The target is an Hpt domain-containing protein from Clostridium.

Target sequence (residues named without a prefix): MQERFLLELKEIGVDIDGAISRLCNNIDLYKKLLNKFLEDKNFEMLIDSLENSDYKNIEIYAHTLKGLSGNLGFVELSKTCAEMVESIRKEELDSLSNIEEKIKSQYMELTTLIRMF

Starting antibody Fv (heavy chain H:, light chain L:, each numbered sequentially): VH: EVQLQESGPSLVKPSQTLSLTCSVTGDSKSILLWSWIRKFPGNKLEYMGYINSYGKTGYHPSLKSRISITRDTSKNQYYLQLNSVTTEDTATYYCASLLQGVWGAGTTVTVSS VL: DIVLTQSPATLSVTPGDSVSLSCRASQSVILGLHWYQQKSHESPRLLIKYASISVSGIPSRFSGSGSGTDFTLSINSVETEDFGMYFCQQVYGQIFTFGGGTKLEIK

Folding the sequences together gives this model.
């Protein structure tokens, strides 16, 4: 069961080896952190900030989500969040809507699947 | 390019068990969650339940006492059993990978004496 | 158990009209809402995923919007091939419930 769970996460692109290694191979702690990530509100706050064009808070919430994602091995979501932070900092706002759609898809797909495991 | 196809009886008598099979063809590695859905006369859809790639199931609370979803990964097949059927279980039954938007063609089951 | 309420139940229009279909969730699903089209004798077809993301191959006249509890499917300039049933589905909870549907029919 545990090994199959980790294999399924790996197949959807989660860097399981990196994430577990950073936790001293504590699989039970990783599972607890996954549950905390599912309850975290930074994504909802990011979406709300995007709707209001609140660029200061977009940067804050995207940066936080980048870090949380990276710690759990969600490398694609972390990378896309980093792209959003960089676009805000460089004032390159033309690409922001495409980055937003990628984050929405990546986050919702990943968290929906994790809730069903 | 994954395809799903339902099979099973088109007529079942009340109090019997309805058994349906979902056969998967093509590359199914991207599908992590298999669902069963039914459409009643009157065009109402009901999500019945799911089985994931490692065998965990989840069922609609109204069906939990009567439903079983199982799999045979060696045959690429997923199964629905619905016990103690009544005429209210008459519907078109679909298997689907809802996260990828892939549905079978559906199979119509009539529950009648 | 997340209840989705679709309105209107039936929408009668002339080809060329633009329309909006509503789906309201009993609790927040964030962006976990999909839209399907189902024509007579066909399987449902996914139009929009995660509230607003268009599916490859779906005509651009279909668009989705909303978040949380209030969602809208918009069809800009309805074509004769668009008539049929439209369903929303939440993919946030432990089971993926459907709305009651909106029938789009010719006036």
């Amino acid at each position: 069961m545990q090994e199959r769970f980790l294999l399924e996460l790996k197949e959807i692109g989660v860097d399981i080896d990196g994430a577990i290694s950073r936790l001293c191979n504590n699989i039970d702690l990783y599972k607890k952190l996954l549950n905390k990530f599912l309850e975290d509100k930074n994504f909802e706050m990011l979406i709300d900030s995007l709707e209001n064009s609140d660029y200061k808070n977009i940067e804050i919430y995207a940066h936080t989500l980048k870090g949380l994602s990276g710690n759990l091995g969600f490398v694609e979501l972390s990378k896309t969040c980093a792209e959003m932070v960089e676009s805000i900092r460089k004032e390159e706002l033309d690409s922001l809507s495409n980055i937003e759609e990628k984050i929405k898809s990546q986050y919702m797909e990943l968290t929906t699947l994790i809730r069903m495991f | 390019e994954v395809q799903l196809q339902e099979s099973g009886p088109s007529l079942v008598k009340p109090s019997q068990t309805l058994s349906l099979t979902c056969s998967v063809t093509g590359d199914s590695k991207s599908i992590l969650l298999w669902s069963w859905i039914r459409k009643f006369p009157g065009n109402k859809l009901e999500y019945m339940g799911y089985i994931n790639s490692y065998g965990k199931t989840g069922y609609h609370p109204s069906l939990k006492s009567r439903i079983s979803i199982t799999r045979d990964t060696s045959k690429n097949q997923y199964y629905l059993q619905l016990n103690s059927v009544t005429t209210e279980d008459t519907a078109t039954y679909y298997c689907a990978s809802l996260l990828q938007g892939v549905w079978g063609a559906g199979t119509t089951v009539t529950v009648s004496s | 158990d997340i209840v989705l309420t679709q309105s209107p139940a039936t929408l009668s229009v002339t080809p060329g009209d633009s329309v909006s279909l509503s789906c309201r969730a009993s609790q927040s699903v964030i962006l976990g809402l999909h839209w399907y089209q189902q024509k007579s004798h066909e399987s449902p077809r996914l139009l929009i995923k995660y509230a607003s993301i268009s599916v490859s191959g779906i005509p651009s006249r279909f668009s989705g919007s909303g978040s949380g509890t209030d969602f809208t499917l918009s069809i800009n300039s309805v074509e004769t091939e668009d008539f049929g049933m439209y369903f929303c589905q939440q993919v946030y909870g432990q089971i993926f419930t459907f709305g009651g549907g909106t029938k789009l029919e010719i006036k």

Every structure and outcome here is computed, and none was measured.

## Candidate 1

What happens with H:K29N + L:G32E?

Prediction: The candidate scores far below the starting design. H:Lys29 only grazes the target's Glu11, as L:Gly32 does Met108. The mutant cannot be placed reliably on the target, so its contacts offer no explanation.

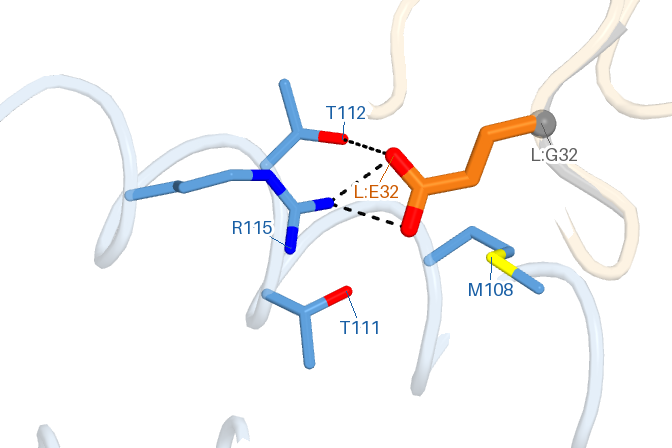
L:G32E near Met108, Thr112 and Arg115, with the old side chain gray, the new one orange and target residues blue. Dashes in these pictures mark polar contacts in a single prediction; only those that persist from model to model count as bonds in the text.

## Candidate 2

How does L:I30K + L:G32K + L:I53H fare?

Prediction: It is computed to be strongly unfavorable relative to the start. L:Ile30 originally rests against Phe43, Glu44 and Met108, and L:Ile53 against Ser105. No dependable pose emerges. Two lysines near nonpolar Met108 may be costly, but no mutation can be singled out.

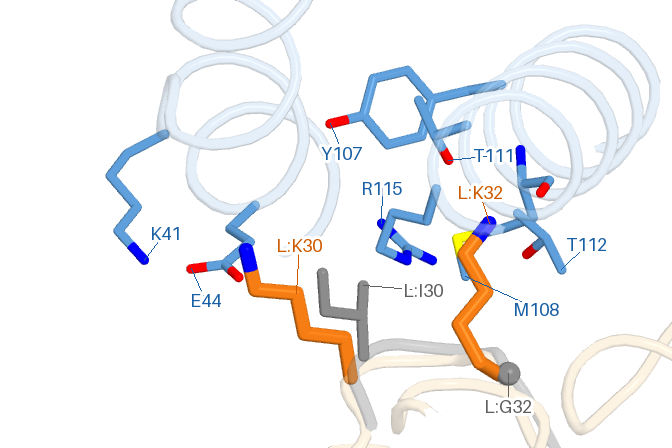
L:I30K + L:G32K overlaid on the earlier pose, with Glu44, Tyr107 and Met108.

## Candidate 3

What would you expect from H:Y54N + H:L99Y + L:S52N?

Prediction: This scores far below the start. H:Tyr54 lies against Arg4 and Phe117 and hydrogen-bonds to the latter's backbone, H:Leu99 meets Leu113, and L:Ser52 brushes Lys104. Losing one ring while adding another may spoil the fit, though the mutant's placement is too uncertain to tell.

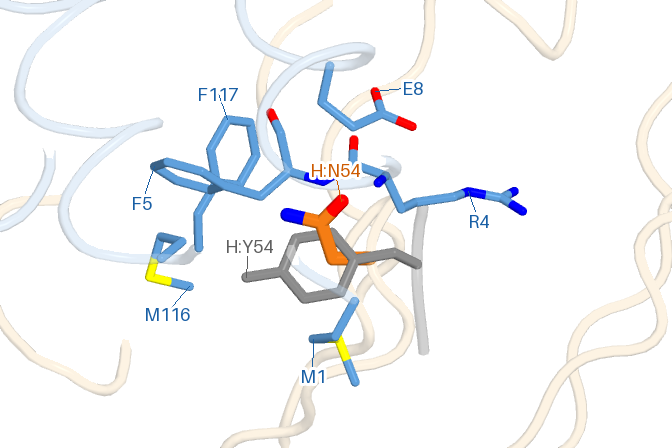
H:Y54N overlaid on the earlier pose, with Arg4, Glu8 and Phe117.

## Candidate 4

Does one extra carbon, L:V91L, matter?

Prediction: The candidate scores far above the start and becomes the current lead. Either residue hydrogen-bonds to Thr112 through its backbone, so that contact does not explain the gain. Elsewhere, H:Leu32 gains Glu11, H:Leu33 gains Leu113, and H:Asn52 replaces H:Ser53 in hydrogen-bonding to Glu8. Leucine may subtly change how the antibody sits.

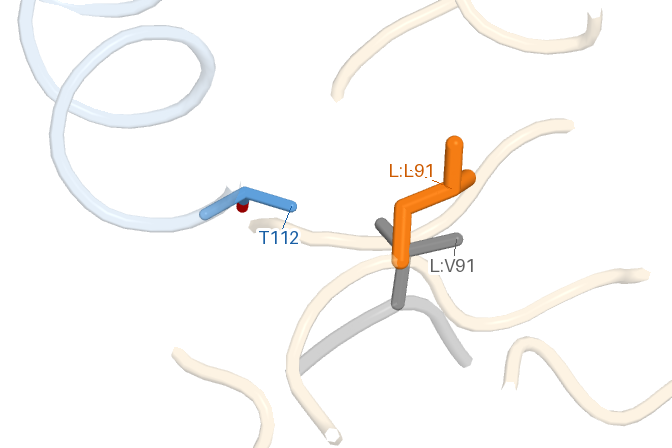
L:V91L beside Thr112.

## Candidate 5

What does L:G32V do on its own?

Prediction: It scores far below the current lead. Glycine hardly reaches Met108, yet with valine no credible pose is found. This position probably lacks room for a side chain, or needs glycine's backbone freedom. Either would also fit the earlier glutamate and lysine results.

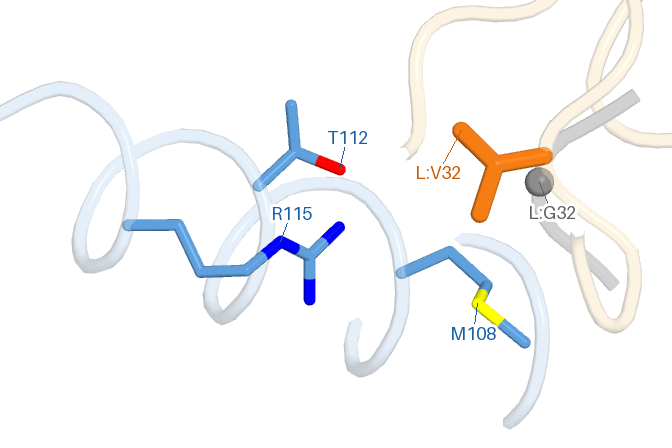
L:G32V with Met108, Thr112 and Arg115.

## Candidate 6

Where does L:Y50H + L:I53T + L:L91R land?

Prediction: The trio is computed to be highly unfavorable. In the current lead, L:Tyr50 covers Ser105, Met108 and Glu109, L:Ile53 touches Glu101 and Ser105, and the L:Leu91 backbone bonds to Thr112. Reduced helix coverage or a poorly accommodated arginine could be responsible, but there is no reliable pose to check.

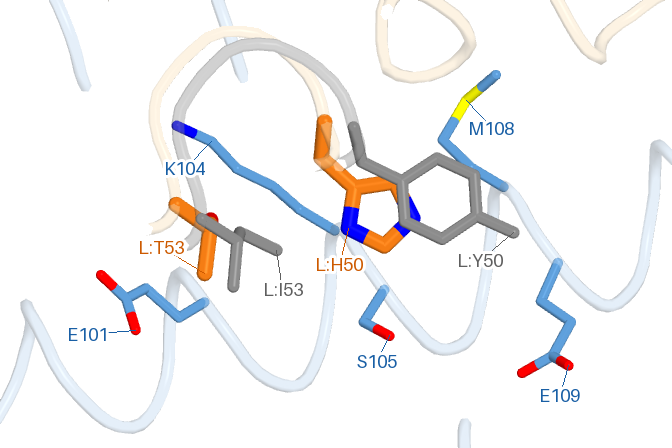
L:Y50H + L:I53T overlaid on the earlier pose, with Glu101, Ser105, Met108 and Glu109.

## Candidate 7

How about exchanging a ring for an acid with L:Y92D?

Prediction: This scores far below the current lead. L:Tyr92 leans on Arg115. Aspartate could in principle pair with that arginine, yet the modelled complex becomes uncertain. The ring's broad surface appears more useful here than an opposite charge.

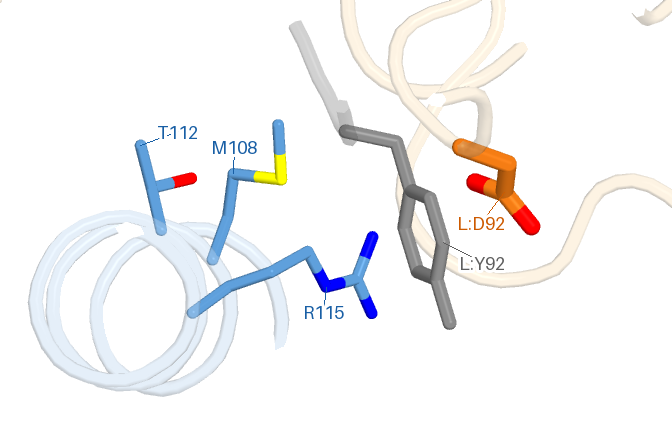
L:Y92D with Met108, Thr112 and Arg115.

## Candidate 8

What follows from H:L32K + H:Y54L?

Prediction: The pair scores above the current lead, and both mutations join L:V91L. H:Leu32 touches Glu11, Ile12 and Leu113. Lysine keeps the latter two, adds Phe117, and forms salt bridges with Glu8 and Glu11. Its hydrocarbon stem and charged tip plausibly suit this nonpolar patch with an acidic rim.

H:Leu54 retains tyrosine's contacts with Arg4 and Glu8, while trading Leu7 and Glu11 for Phe5 and Phe117. The two contributions cannot be separated.

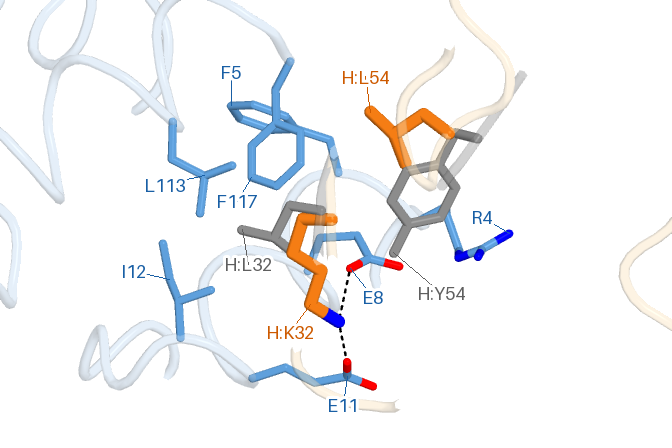
H:L32K + H:Y54L with Arg4, Glu8, Glu11 and Phe117, the old binder overlaid on the new pose.

## Candidate 9

What is the effect of H:Y50Q + H:L54D + L:Y50N?

Prediction: It is computed to be strongly unfavorable against the current lead. H:Gln50 loses tyrosine's contact with Met116 and finds no lasting partner. H:Asp54 keeps Arg4 and Phe117 but drops Phe5 and Glu8, while L:Asn50 keeps Met108 but drops Glu109. Together, these polar replacements probably cover too little surface.

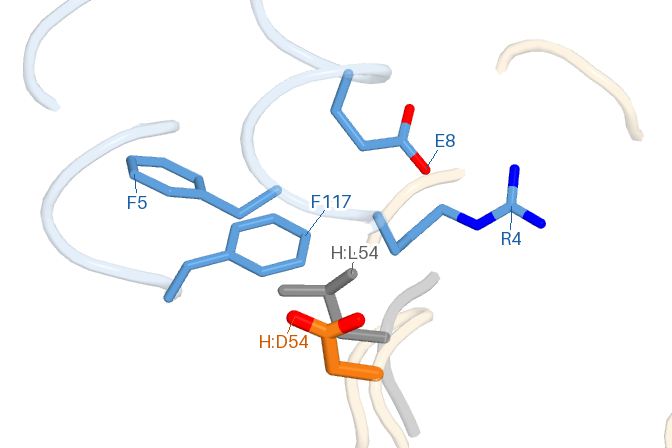
H:L54D with Arg4, Phe5, Glu8 and Phe117.

## Candidate 10

How does H:K56F compare?

Prediction: It scores about level with the current lead and is not kept. Lysine touches Phe117 and hydrogen-bonds to its backbone, whereas phenylalanine lies against Arg4 and Glu8. H:Leu54 and H:Leu99 gain contacts, but H:Lys32 loses Leu113, Phe117 and its Glu8 salt bridge. Gains and losses seem to cancel.

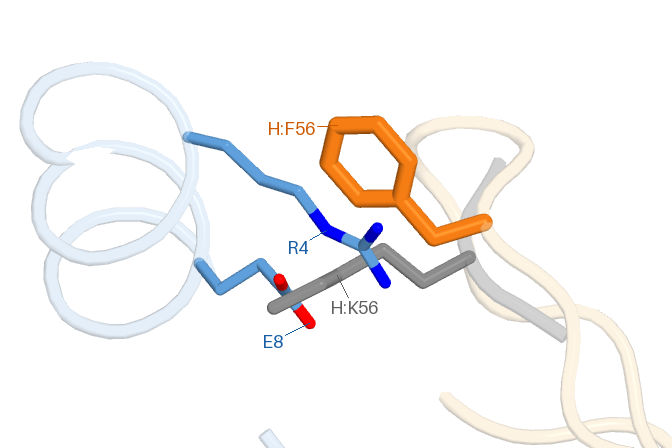
H:K56F with Arg4 and Glu8, the old binder overlaid on the new pose.

## Candidate 11

What do you make of H:K32R + L:Y50K?

Prediction: The candidate scores far below the current lead, with no trustworthy pose. Arginine preserves the charge that pairs with Glu8 and Glu11 but has a bulkier tip. L:Y50K removes the ring lying over Met108 and Glu109. Either change could be at fault.

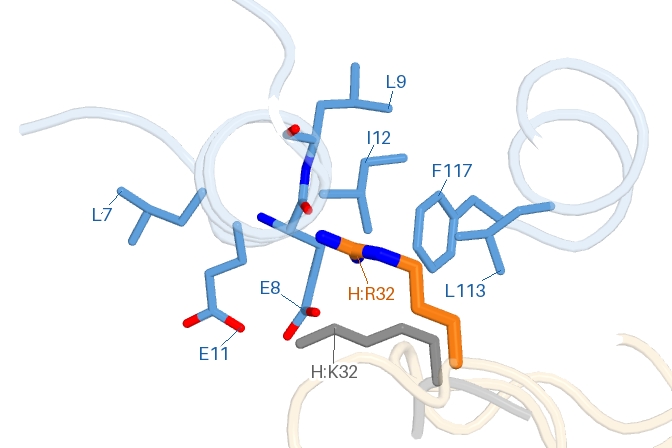
H:K32R overlaid on the earlier pose, with Glu8, Glu11, Ile12 and Leu113.

## Candidate 12

What if one loop takes H:N52S + H:S53R + H:K56F?

Prediction: The combination is computed to be favorable and becomes the current lead. The pose shifts. H:Ser52 hydrogen-bonds to Glu8, replacing asparagine's bond to the Met116 backbone. H:Arg53 gives up serine's bonds to Arg4 and Glu8, instead resting on Glu11 and bonding to its backbone. H:Phe56 again meets Arg4 and Glu8 in place of Phe117.

Meanwhile, H:Lys32 swaps its salt bridges to Glu8 and Glu11 for Glu109, and H:Leu33 gains Leu113 and Phe117. Since H:K56F alone is neutral, the gain likely requires at least one of the other mutations.

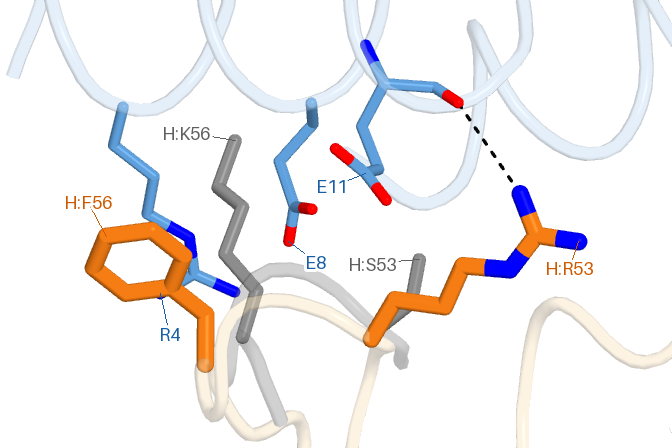
H:S53R + H:K56F with Arg4, Glu8 and Glu11, the old binder overlaid on the new pose.

## Candidate 13

Does one carbon fewer, H:L99V, matter?

Prediction: It scores far below the current lead. Leucine reaches Glu109 and Leu113, while valine makes no consistent target contact. Both are hydrophobic, so reach and shape probably matter. A new salt bridge between H:Arg53 and Glu11 apparently cannot compensate.

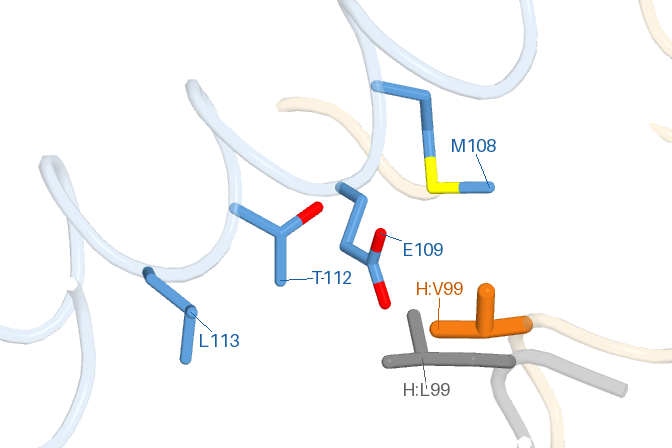
H:L99V with Met108, Glu109, Thr112 and Leu113.

## Candidate 14

Which way does H:L99T + L:Y50W go?

Prediction: The pair is computed to be highly unfavorable. H:Thr99 touches Met108 instead of Glu109 and Leu113. L:Trp50 keeps Ser105 and Met108 and extends to Glu101 and Lys104, but leaves Glu109. H:Lys32 also loses its Glu109 salt bridge. Withdrawal from that glutamate may contribute, although neither mutation is isolated.

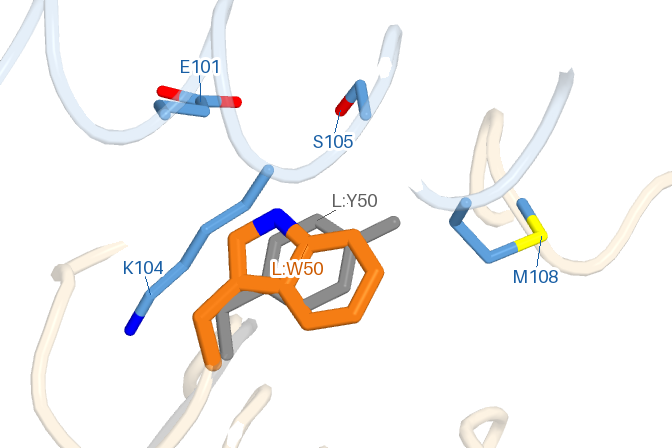
L:Y50W with Glu101, Lys104, Ser105 and Met108, the old binder overlaid on the new pose.

## Candidate 15

What comes of two tyrosines, H:L99Y + L:I53Y?

Prediction: This scores far below the current lead. The rings replace H:Leu99, against Glu109 and Leu113, and L:Ile53, against Glu101. Crowding is possible, but remains a guess without a dependable pose.

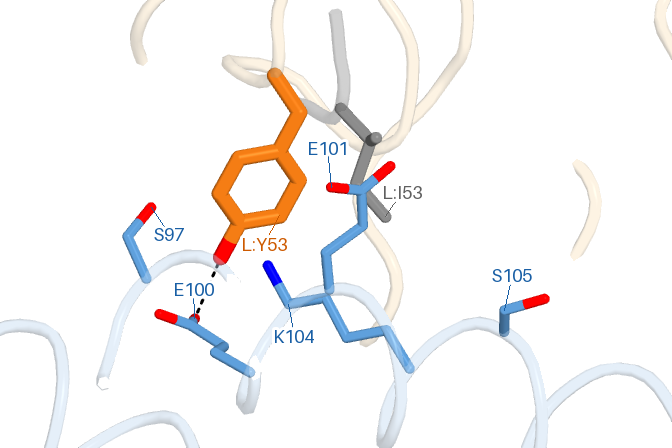
L:I53Y with Glu101, Lys104 and Ser105.

## What the predictions favor

Candidate 12 is the best overall, scoring far above the start with a confidently modelled interface. It carries H:L32K + H:N52S + H:S53R + H:Y54L + H:K56F + L:V91L.

Final sequence: VH: EVQLQESGPSLVKPSQTLSLTCSVTGDSKSIKLWSWIRKFPGNKLEYMGYISRLGFTGYHPSLKSRISITRDTSKNQYYLQLNSVTTEDTATYYCASLLQGVWGAGTTVTVSS VL: DIVLTQSPATLSVTPGDSVSLSCRASQSVILGLHWYQQKSHESPRLLIKYASISVSGIPSRFSGSGSGTDFTLSINSVETEDFGMYFCQQLYGQIFTFGGGTKLEIK

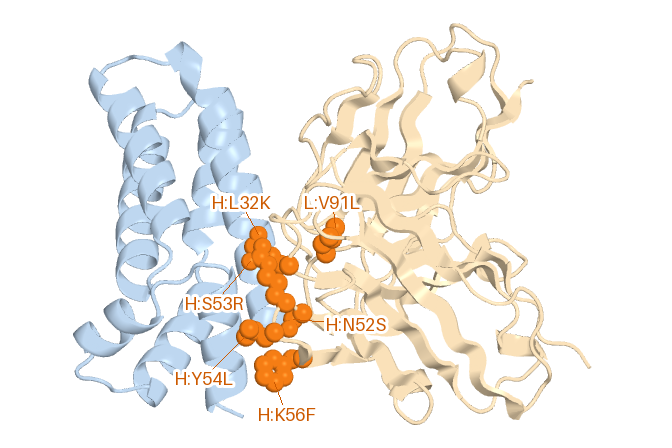
The whole final complex, with the target pale blue, the binder pale orange and side chains that differ from the start as orange spheres.

The predictions favor nonpolar and aromatic coverage of the target's C-terminal helix and tail. L:Ile30 and L:Leu31 cover Met108 and nearby Phe43, while L:Tyr50 spans Ser105, Met108 and Glu109. H:Leu99 reaches Leu113, L:Tyr92 lies on Arg115, and H:Leu33, H:Tyr50 and L:Phe96 surround Met116. Leucine is preferred to valine at L:91, perhaps indirectly.

Along the N-terminal helix, they favor mixed chemistry, supported only in combination: H:Leu54 and H:Phe56 for packing, H:Ser52 and H:Arg53 for hydrogen bonds, and H:Lys32 touching Ile12 while pairing with Glu109.

Single mutations argue for keeping glycine at L:32 and avoiding valine at H:99 and aspartate at L:92. Combined mutations also caution, less directly, against replacing either chain's Tyr50 or putting lysine beside Met108.